# Nanobody design against a Bacillales carrier domain-containing protein

The surface covered by the nanobody is a largely hydrophobic patch on a carrier domain-containing protein from Bacillales. Helices supply most of its side chains, and an adjoining loop adds both aliphatic and polar ones.

Target sequence: MTLDDFRSMVSEISNIPLEKIQNHSSFQEDLGMDSLSMVNLIIEISKRFGLDLGTIQSFEDIKSVENLYRTLTGGRSL

Starting nanobody (VHH, 125 residues): QVQLQESGGGLVQAGGSLRLSCAASGRISSTYAMGWFRQAPGKEREFVAAITLSDGSTKYVDSVKGRFTISRDNSKNTVYLEMNSLKPEDTAVYYCGAIHELLISVPLPAFVVYWGQGTQVTVSS

The predicted pose of the binder on its target:
């Protein structure tokens, strides 16, 4: 799964237009997501791809689009 | 819309016990856990304990294991924290929170979707 595919999925789940979602976008600060929306996004991504949420260790890991992508998929790129 | 209300805080001597309650207004989905976080003066809010609404699985921060017990009463929509062998280090505002059960293994405050107002626990030496 590419970062572009990931951004498209974030757009689909969150209903935020894809053109507003940048790699560096902060979910809360830039995209205006509240805690419930962020939790729903993370749970849905985990369900769709069978991803291990145990890789999350801090808020920094989920703060932005690219941080979440790297945290959830980083071990699969090798 | 869910509101959480804590009660049972107070002043207690070291070695004493308190029981906190958290009542939910309305239904919380069985895919959630309810739990407790605490914030000491000048510190970040930290996880204490949680219990899943689906099967009653529990998680505790290491510093309270063996001293605190979390439980629930589904008929009253209420979660309890029984705190025994209290230490001055347990002094904090205790917040009730709801977190998705799949995130209980990483119980960050940012994942809490409903917060209570908090109840003060003060443990004197």
């Amino acid at each position: 799964m590419t970062l572009d595919d990931f951004r498209s999925m974030v757009s689909e789940i969150s209903n935020i237009p894809l053109e507003k979602i940048q790699n560096h976008s902060s979910f809360q600060e830039d995209l205006g997501m509240d805690s419930l929306s962020m939790v729903n996004l993370i749970i849905e991504i985990s369900k769709r791809f069978g991803l291990d949420l145990g890789t999350i260790q801090s808020f920094e890991d989920i703060k932005s689009v690219e941080n979440l992508y790297r945290t959830l998929t980083g071990g699969r790129s090798l | 819309q869910v509101q959480l209300q804590e009660s049972g805080g107070g002043l207690v001597q070291a070695g004493g016990s308190l029981r906190l309650s958290c009542a939910a207004s309305g239904r919380i989905s069985s895919t959630y856990a309810m739990g407790w976080f605490r914030q000491a003066p000048g510190k970040e809010r930290e996880f204490v304990a949680a219990i899943t609404l689906s099967d009653g699985s529990t998680k505790y921060v290491d510093s309270v294991k063996g001293r605190f017990t979390i439980s629930r009463d589904n008929s009253k929509n209420t979660v309890y924290l029984e705190m025994n062998s209290l230490k001055p280090e347990d002094t904090a505002v205790y917040y009730c929170g709801a977190i998705h059960e799949l995130l209980i293994s990483v119980p960050l405050p940012a994942f809490v979707v409903y917060w209570g107002q908090g109840t003060q626990v003060t443990v004197s030496s």

Residues are numbered sequentially along each chain, without an antibody numbering scheme. The helical part of the target patch included Ser35, Met38, Val39, Ile42, Ile43, Lys47, Phe59 and Ile62, and the loop contributed Leu53, Gly54, Ile56, Gln57 and Ser58. The starting nanobody engaged it through CDR3, where all the mutations below lay unless noted.

Each step mutated the template, meaning the best design so far, and was compared with it. All structures and outcomes here were computed, and none was tested at the bench.

## 1. Tyr32Glu and Leu108Asp

Tyr32, in CDR1, only grazed the target's Leu36, while Leu108 lay against target Ser58. Making both acidic was predicted to impair binding, and the starting design remained the template. The variant had no reliable pose. Added negative charge may be unwelcome on this acidic protein, but the two mutations could not be separated.

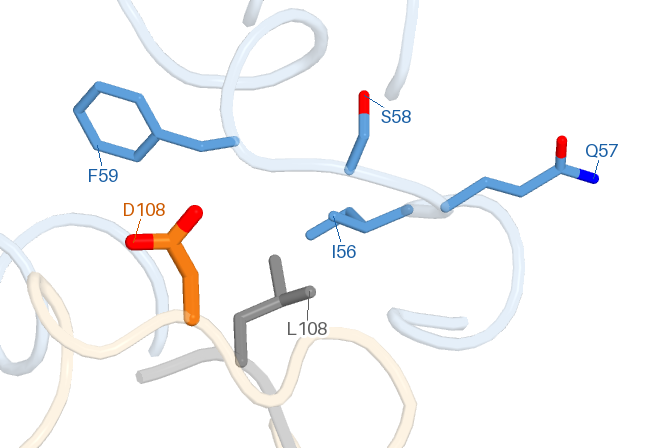
Leu108Asp beside target Ile56, Gln57, Ser58 and Phe59, with the old side chain gray, the new one orange and target residues blue. Throughout, dashed lines are the polar contacts of just the one model drawn; the text goes by what most predictions agree on, which may be fewer bonds.

## 2. Ile99Lys and Ala110Phe

Ile99 had no stable contact with the target, and Ala110 touched only target Phe59. The pair of mutations was predicted to improve binding greatly and gave the new template.

Phe110 spread across target Ser35, Met38, Val39, Phe59 and Ile62, while Lys99 made no lasting contact. The ring probably covered nonpolar surface that a methyl group could not reach, although a contribution from Lys99 was not excluded. Elsewhere, Leu102 gained target Lys47 and Val106 gained target Leu53, while Leu103 left target Val39 and Val113 left target Leu36 and Val39.

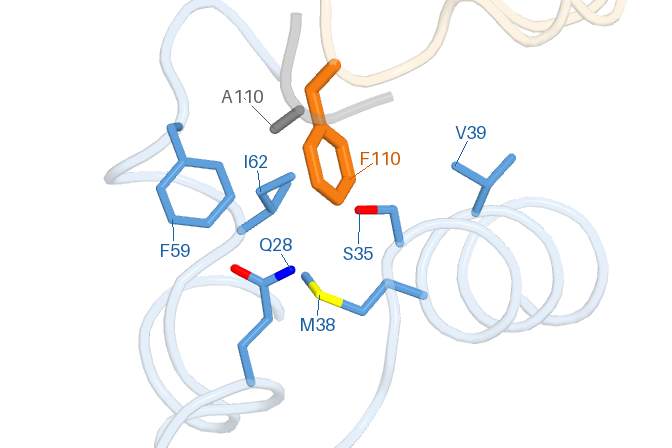
Ala110Phe among target Ser35, Met38, Val39, Phe59 and Ile62.

## 3. Leu102Gly

Leu102 rested on the target's Ile43 and Lys47. Removing its side chain was predicted to impair binding, so the template was kept. Gly102 only brushed target Ile43 and Leu53. Neighboring residues picked up some contacts, but Leu103 lost target Leu53 and Phe111 lost target Ile56. The leucine likely both covered the helix and steadied CDR3, which glycine would leave more flexible.

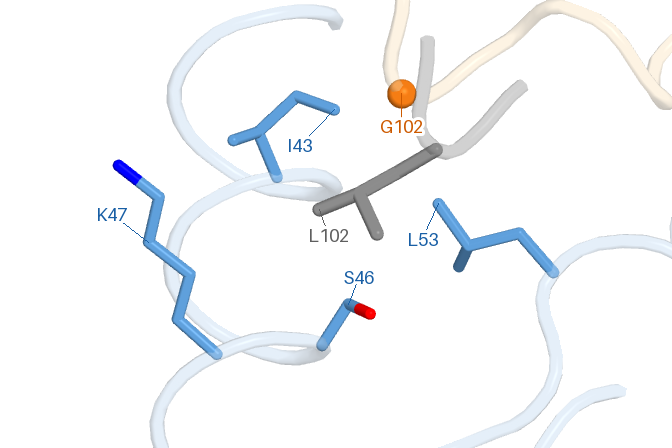
Leu102Gly near target Ile43, Ser46, Lys47 and Leu53.

## 4. Phe110His

Phe110 contacted target Ser35, Met38, Val39, Phe59 and Ile62. With histidine there, binding was predicted to be severely impaired, and the mutation was dropped. His110 kept only target Phe59, and Phe111 slipped off target Ile56. A smaller, more polar ring appeared to be a poor substitute among these mostly hydrophobic side chains.

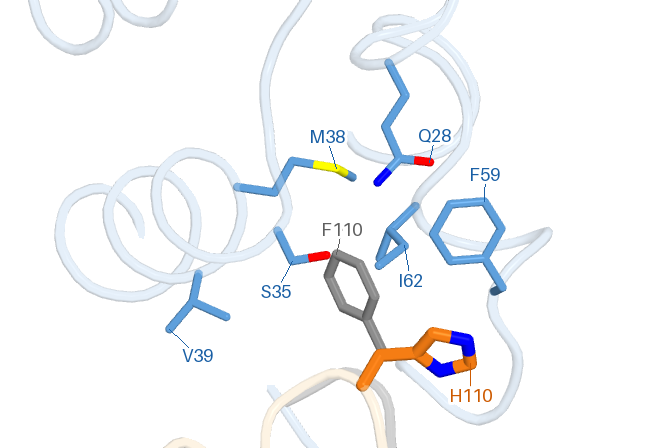
Phe110His with target Ser35, Met38, Val39, Phe59 and Ile62.

## 5. Leu103Trp and Leu108Arg

Leu103 sat on target Ile43 and Leu53, and Leu108 on target Gln57 and Ser58. Together the mutations were predicted to impair binding greatly, leaving the template unchanged.

The nanobody adopted a different pose. Trp103 hydrogen-bonded to target Ser35 and met Met38, Val39, Ile42 and Ile62, while Arg108 lay against target Phe59. The indole thus took over much of the surface Phe110 had covered. Either larger side chain may have fitted the original arrangement poorly.

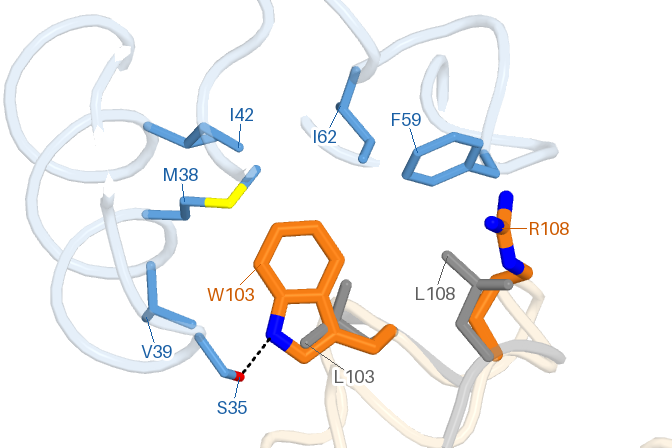
Leu103Trp and Leu108Arg near target Ser35, Met38, Val39, Ile42, Phe59 and Ile62, with the old binder laid onto the new pose.

## 6. Leu103Lys

Leu103, the partner of target Ile43 and Leu53, was here changed alone. Lysine was predicted to impair binding sharply and was not retained. No dependable pose emerged. Placing a charged amine between two aliphatic side chains would probably strip it of water with little compensation.

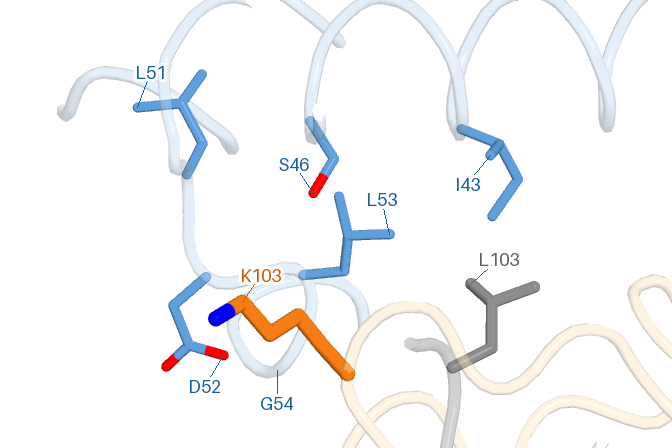
Leu103Lys near target Ile43, Ser46, Leu53 and Gly54, with the variant laid onto the earlier design's pose.

## 7. Leu102Tyr and Leu108Ala

Leu102 covered target Ile43 and Lys47, and Leu108 covered target Gln57 and Ser58. Enlarging the first while trimming the second was predicted to impair binding heavily, and the template stood. The variant could not be placed with confidence, so contacts offered no explanation and neither mutation could be singled out.

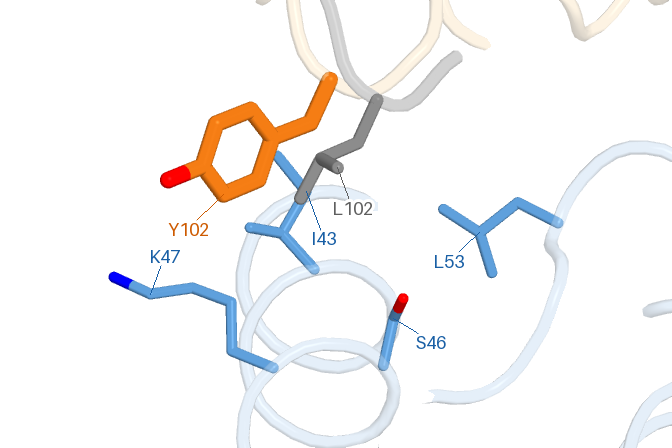
Leu102Tyr beside target Ile43, Ser46, Lys47 and Leu53.

## 8. His100Leu and Pro107Val

His100 leaned on the target's Ile43, and Pro107 on its Gln57. This combination was predicted to impair binding and was set aside. Leu100 scarcely reached Ile43, and Val107 had no consistent partner. Leu102 also lost target Lys47, and Leu103 lost target Leu53, suggesting that one or both mutations had shifted CDR3.

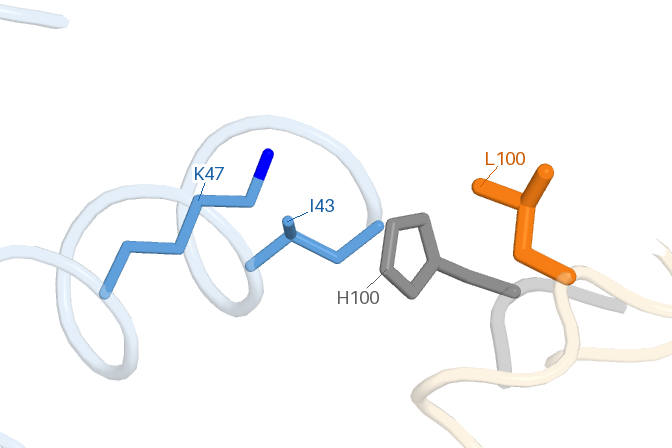
His100Leu next to target Ile43 and Lys47.

## 9. Leu103Ile and Phe111Ser

Leu103 touched target Ile43 and Leu53, while Phe111 spanned target Val39, Ile42, Ile56 and Ile62. The double mutation was predicted to impair binding by a wide margin, and the template stayed. No pose was trustworthy. Serine would leave much of that hydrophobic cluster uncovered, but isoleucine's branching near the backbone may also have hurt.

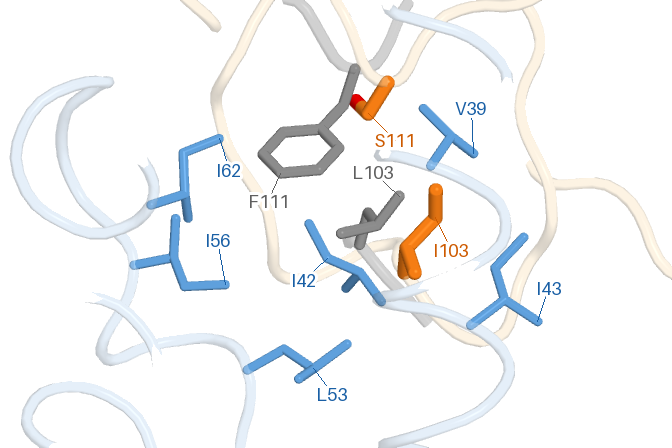
Leu103Ile and Phe111Ser with target Val39, Ile42, Ile43, Leu53, Ile56 and Ile62.

## 10. Leu102Gly and Pro107Thr

Leu102 lay on target Ile43 and Lys47, and Pro107 on target Gln57. Replacing both was predicted to impair binding greatly, so neither change was kept. Gly102 just skimmed target Leu53, and Thr107 held no stable contact. The setback exceeded that of Leu102Gly alone, suggesting an added cost from threonine, perhaps through further loosening of CDR3.

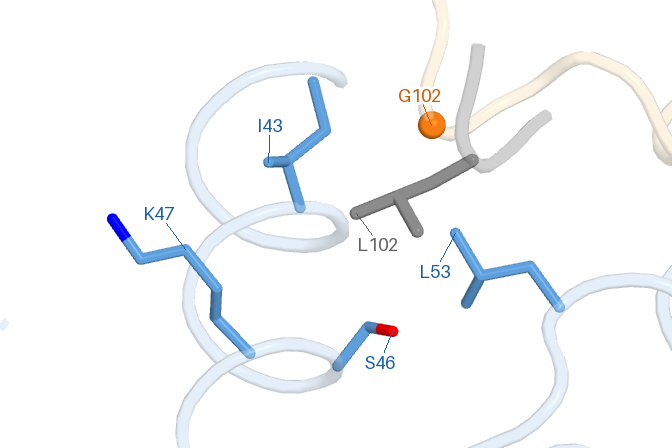
Leu102Gly alongside target Ile43, Ser46, Lys47 and Leu53.

## 11. Phe110Val

Phe110 bridged target Ser35, Met38, Val39, Phe59 and Ile62. Valine in its place was predicted to impair binding and was not adopted. Val110 made only faint contact with target Ser35 and Ile62, and a new backbone hydrogen bond between the nanobody's Ser105 and target Gln57 did not make up the difference. Taken with step 4, this suggested that the site needs size as well as hydrophobicity.

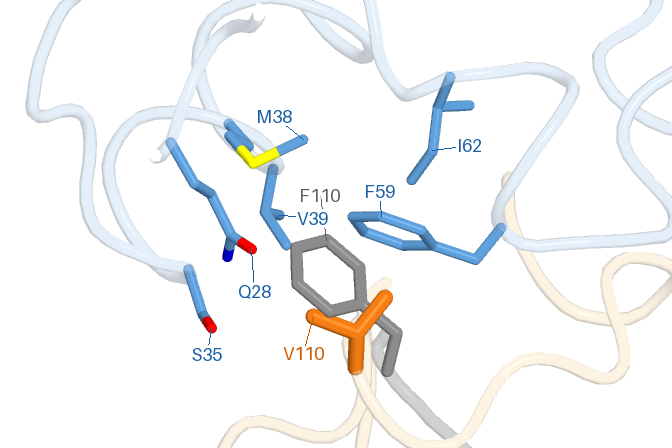
Phe110Val facing target Ser35, Met38, Val39, Phe59 and Ile62.

## 12. Leu108Val and Phe111Ile

Leu108 contacted target Gln57 and Ser58, and Phe111 contacted target Val39, Ile42, Ile56 and Ile62. These smaller hydrophobic residues were predicted to leave binding essentially unchanged, and the template was not replaced.

Val108 kept both partners and added target Phe59, Ile111 retained only target Val39, and Phe110 gained target Gln28. The gains may have offset the losses. A ring at 111 was apparently dispensable in this combination.

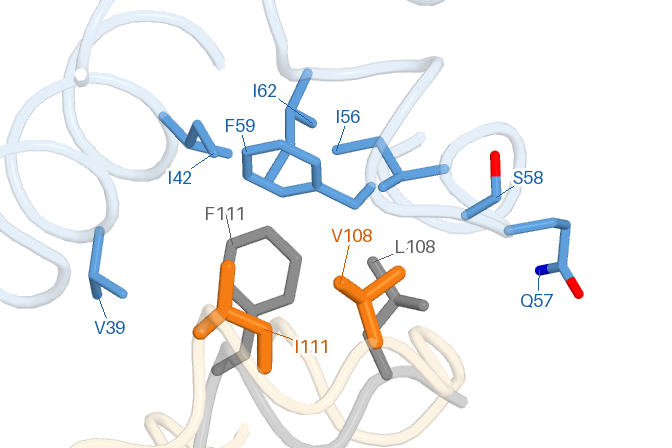
Leu108Val and Phe111Ile with target Val39, Ile42, Ile56, Gln57, Ser58, Phe59 and Ile62.

## 13. Leu102Pro and Ser105Ala

Leu102 was seated on target Ile43 and Lys47, whereas Ser105 lightly touched target Gly54 and Gln57. The prediction was that the pair would impair binding, and the template carried on. Ala105 kept the same light contacts, but Pro102 only grazed target Ile43 and Leu53. The resemblance to Gly102 pointed to the loss of leucine's reach as the likelier cause.

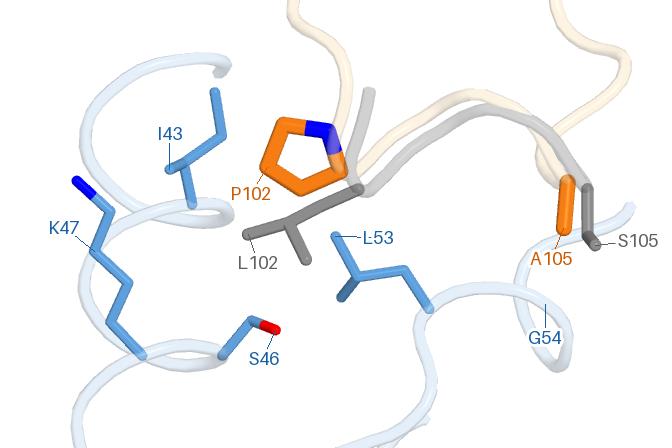
Leu102Pro and Ser105Ala near target Ile43, Lys47, Leu53 and Gly54.

## 14. Pro107Leu and Leu108Phe

Pro107 met the target's Gln57, and Leu108 its Gln57 and Ser58. Enlarging both was predicted to impair binding severely, and the variant was discarded. Leu107 had no steady partner, yet Phe108 reached target Ile56, Gln57, Ser58, Phe59 and Ile62. The contacts did not explain so large a setback, and touching more of the target was evidently no guarantee of a better design.

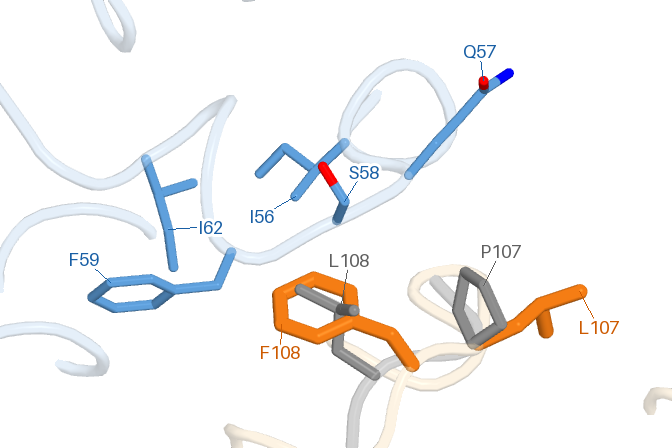
Pro107Leu and Leu108Phe beside target Ile56, Gln57, Ser58, Phe59 and Ile62.

## 15. Leu103Phe

Leu103 lay between target Ile43 and Leu53. Phenylalanine was predicted to improve binding, and this design became the template. Phe103 kept both partners and extended to target Val39 and Ile42. Because the mutation came alone, the gain belonged to it, probably because a flat, uncharged ring filled the space between helix and loop more fully.

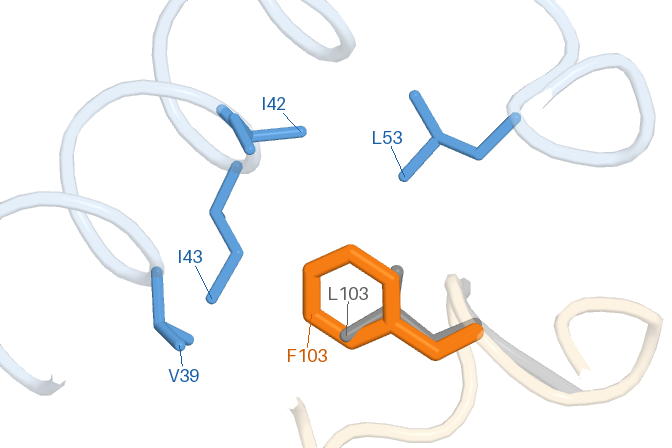
Leu103Phe among target Val39, Ile42, Ile43 and Leu53.

## 16. Phe103Ile and Ser105Tyr

Phe103 covered target Val39, Ile42, Ile43 and Leu53, and Ser105 was in slight contact with target Gly54 and Gln57. The two mutations were predicted to impair binding greatly, so the Phe103 template remained. As with the other Ile103 variant, no convincing pose was found. Isoleucine may be the wrong shape here, though it was never tried alone and Tyr105 could have crowded the target loop.

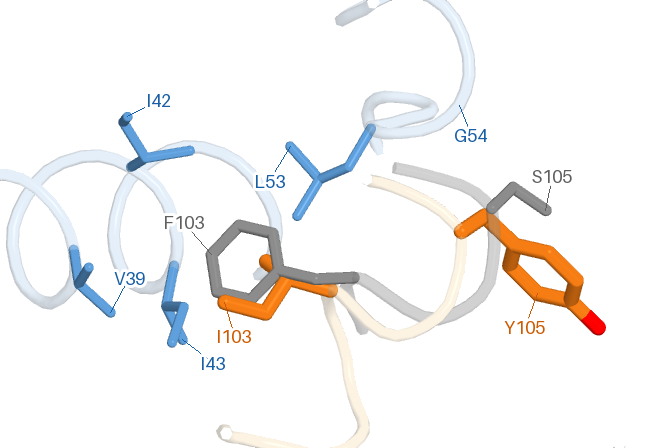
Phe103Ile and Ser105Tyr with target Val39, Ile42, Ile43, Leu53 and Gly54.

## 17. Phe103Tyr and Pro107Ala

Phe103 rested on target Val39, Ile42, Ile43 and Leu53, and Pro107 on target Gln57. This pair was predicted to improve binding, and both mutations entered the template.

Tyr103 preserved the ring's contacts and added a hydrogen bond to the backbone of target Val39. Ala107 had no lasting contact, and Phe111 lost target Val39. The hydrogen bond was a plausible source of the gain, but alanine might also have let CDR3 settle differently.

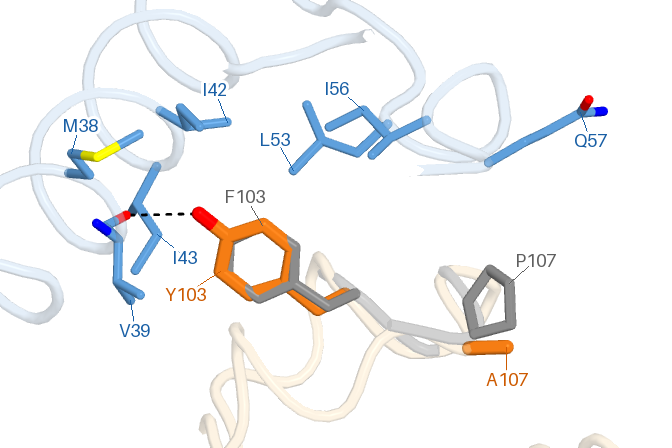
Phe103Tyr and Pro107Ala near target Val39, Ile42, Ile43, Leu53 and Gln57.

## 18. His100Trp and Phe110Asn

His100 touched target Ile43, and Phe110 lay across target Ser35, Met38, Val39, Phe59 and Ile62. Mutating both was predicted to impair binding drastically, and the template was retained. The pose was too uncertain to interpret. A small polar amide at 110 would be expected to fit poorly, as histidine did, although the bulk of Trp100 may have contributed.

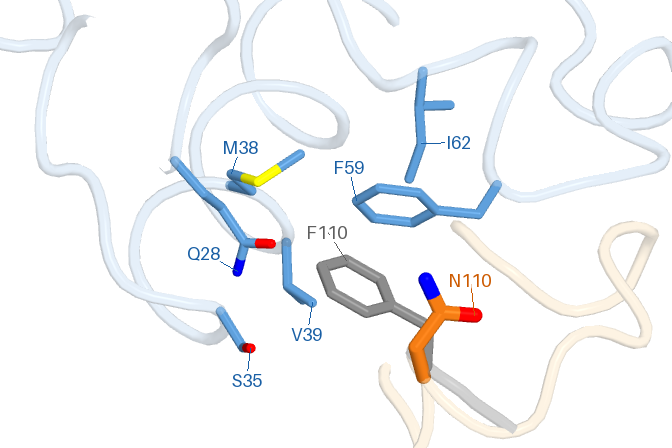
Phe110Asn near target Ser35, Met38, Val39, Phe59 and Ile62, with the variant laid onto the earlier design's pose.

## The final design

The best design came from step 17 and carried Ile99Lys, Leu103Tyr, Pro107Ala and Ala110Phe. Its interface was modelled with confidence, and it was predicted to bind far better than the starting nanobody.

Final sequence: QVQLQESGGGLVQAGGSLRLSCAASGRISSTYAMGWFRQAPGKEREFVAAITLSDGSTKYVDSVKGRFTISRDNSKNTVYLEMNSLKPEDTAVYYCGAKHELYISVALPFFVVYWGQGTQVTVSS

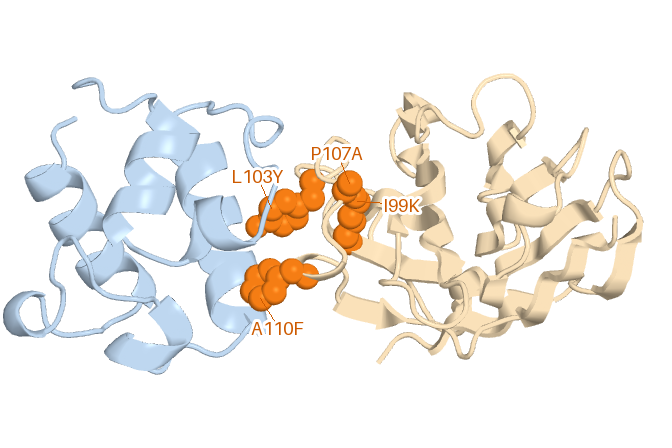
The whole final complex, with the target pale blue, the binder pale orange and side chains that differ from the start as orange spheres.

## What this target wants from a binder

The predictions favored a hydrophobic CDR3 anchored by aromatic rings at 103 and 110. At 110, phenylalanine covered target Ser35, Met38, Val39, Phe59 and Ile62, and every design with a smaller or more polar residue there did less well. At 103, phenylalanine or tyrosine suited target Val39, Ile42, Ile43 and Leu53, with tyrosine also hydrogen-bonding to the Val39 backbone.

Around these anchors, the predictions supported keeping His100 on target Ile43 and Leu102 on target Lys47, while Val106 covered target Leu53 and Ile56. Position 108, over target Gln57 and Ser58, did best with a medium aliphatic side chain. Position 111, facing target Ile42, Ile56 and Ile62 in the final design, appeared to need a hydrophobic one. Val108 and Ile111 were tolerated together, and proline at 107 was not essential.

The predictions argued most directly against lysine at 103, histidine or valine at 110, and glycine at 102. Tryptophan or isoleucine at 103, serine at 111, and charged or aromatic residues at 108 also accompanied poorer predicted binding, but only in paired mutations, so those warnings are less certain.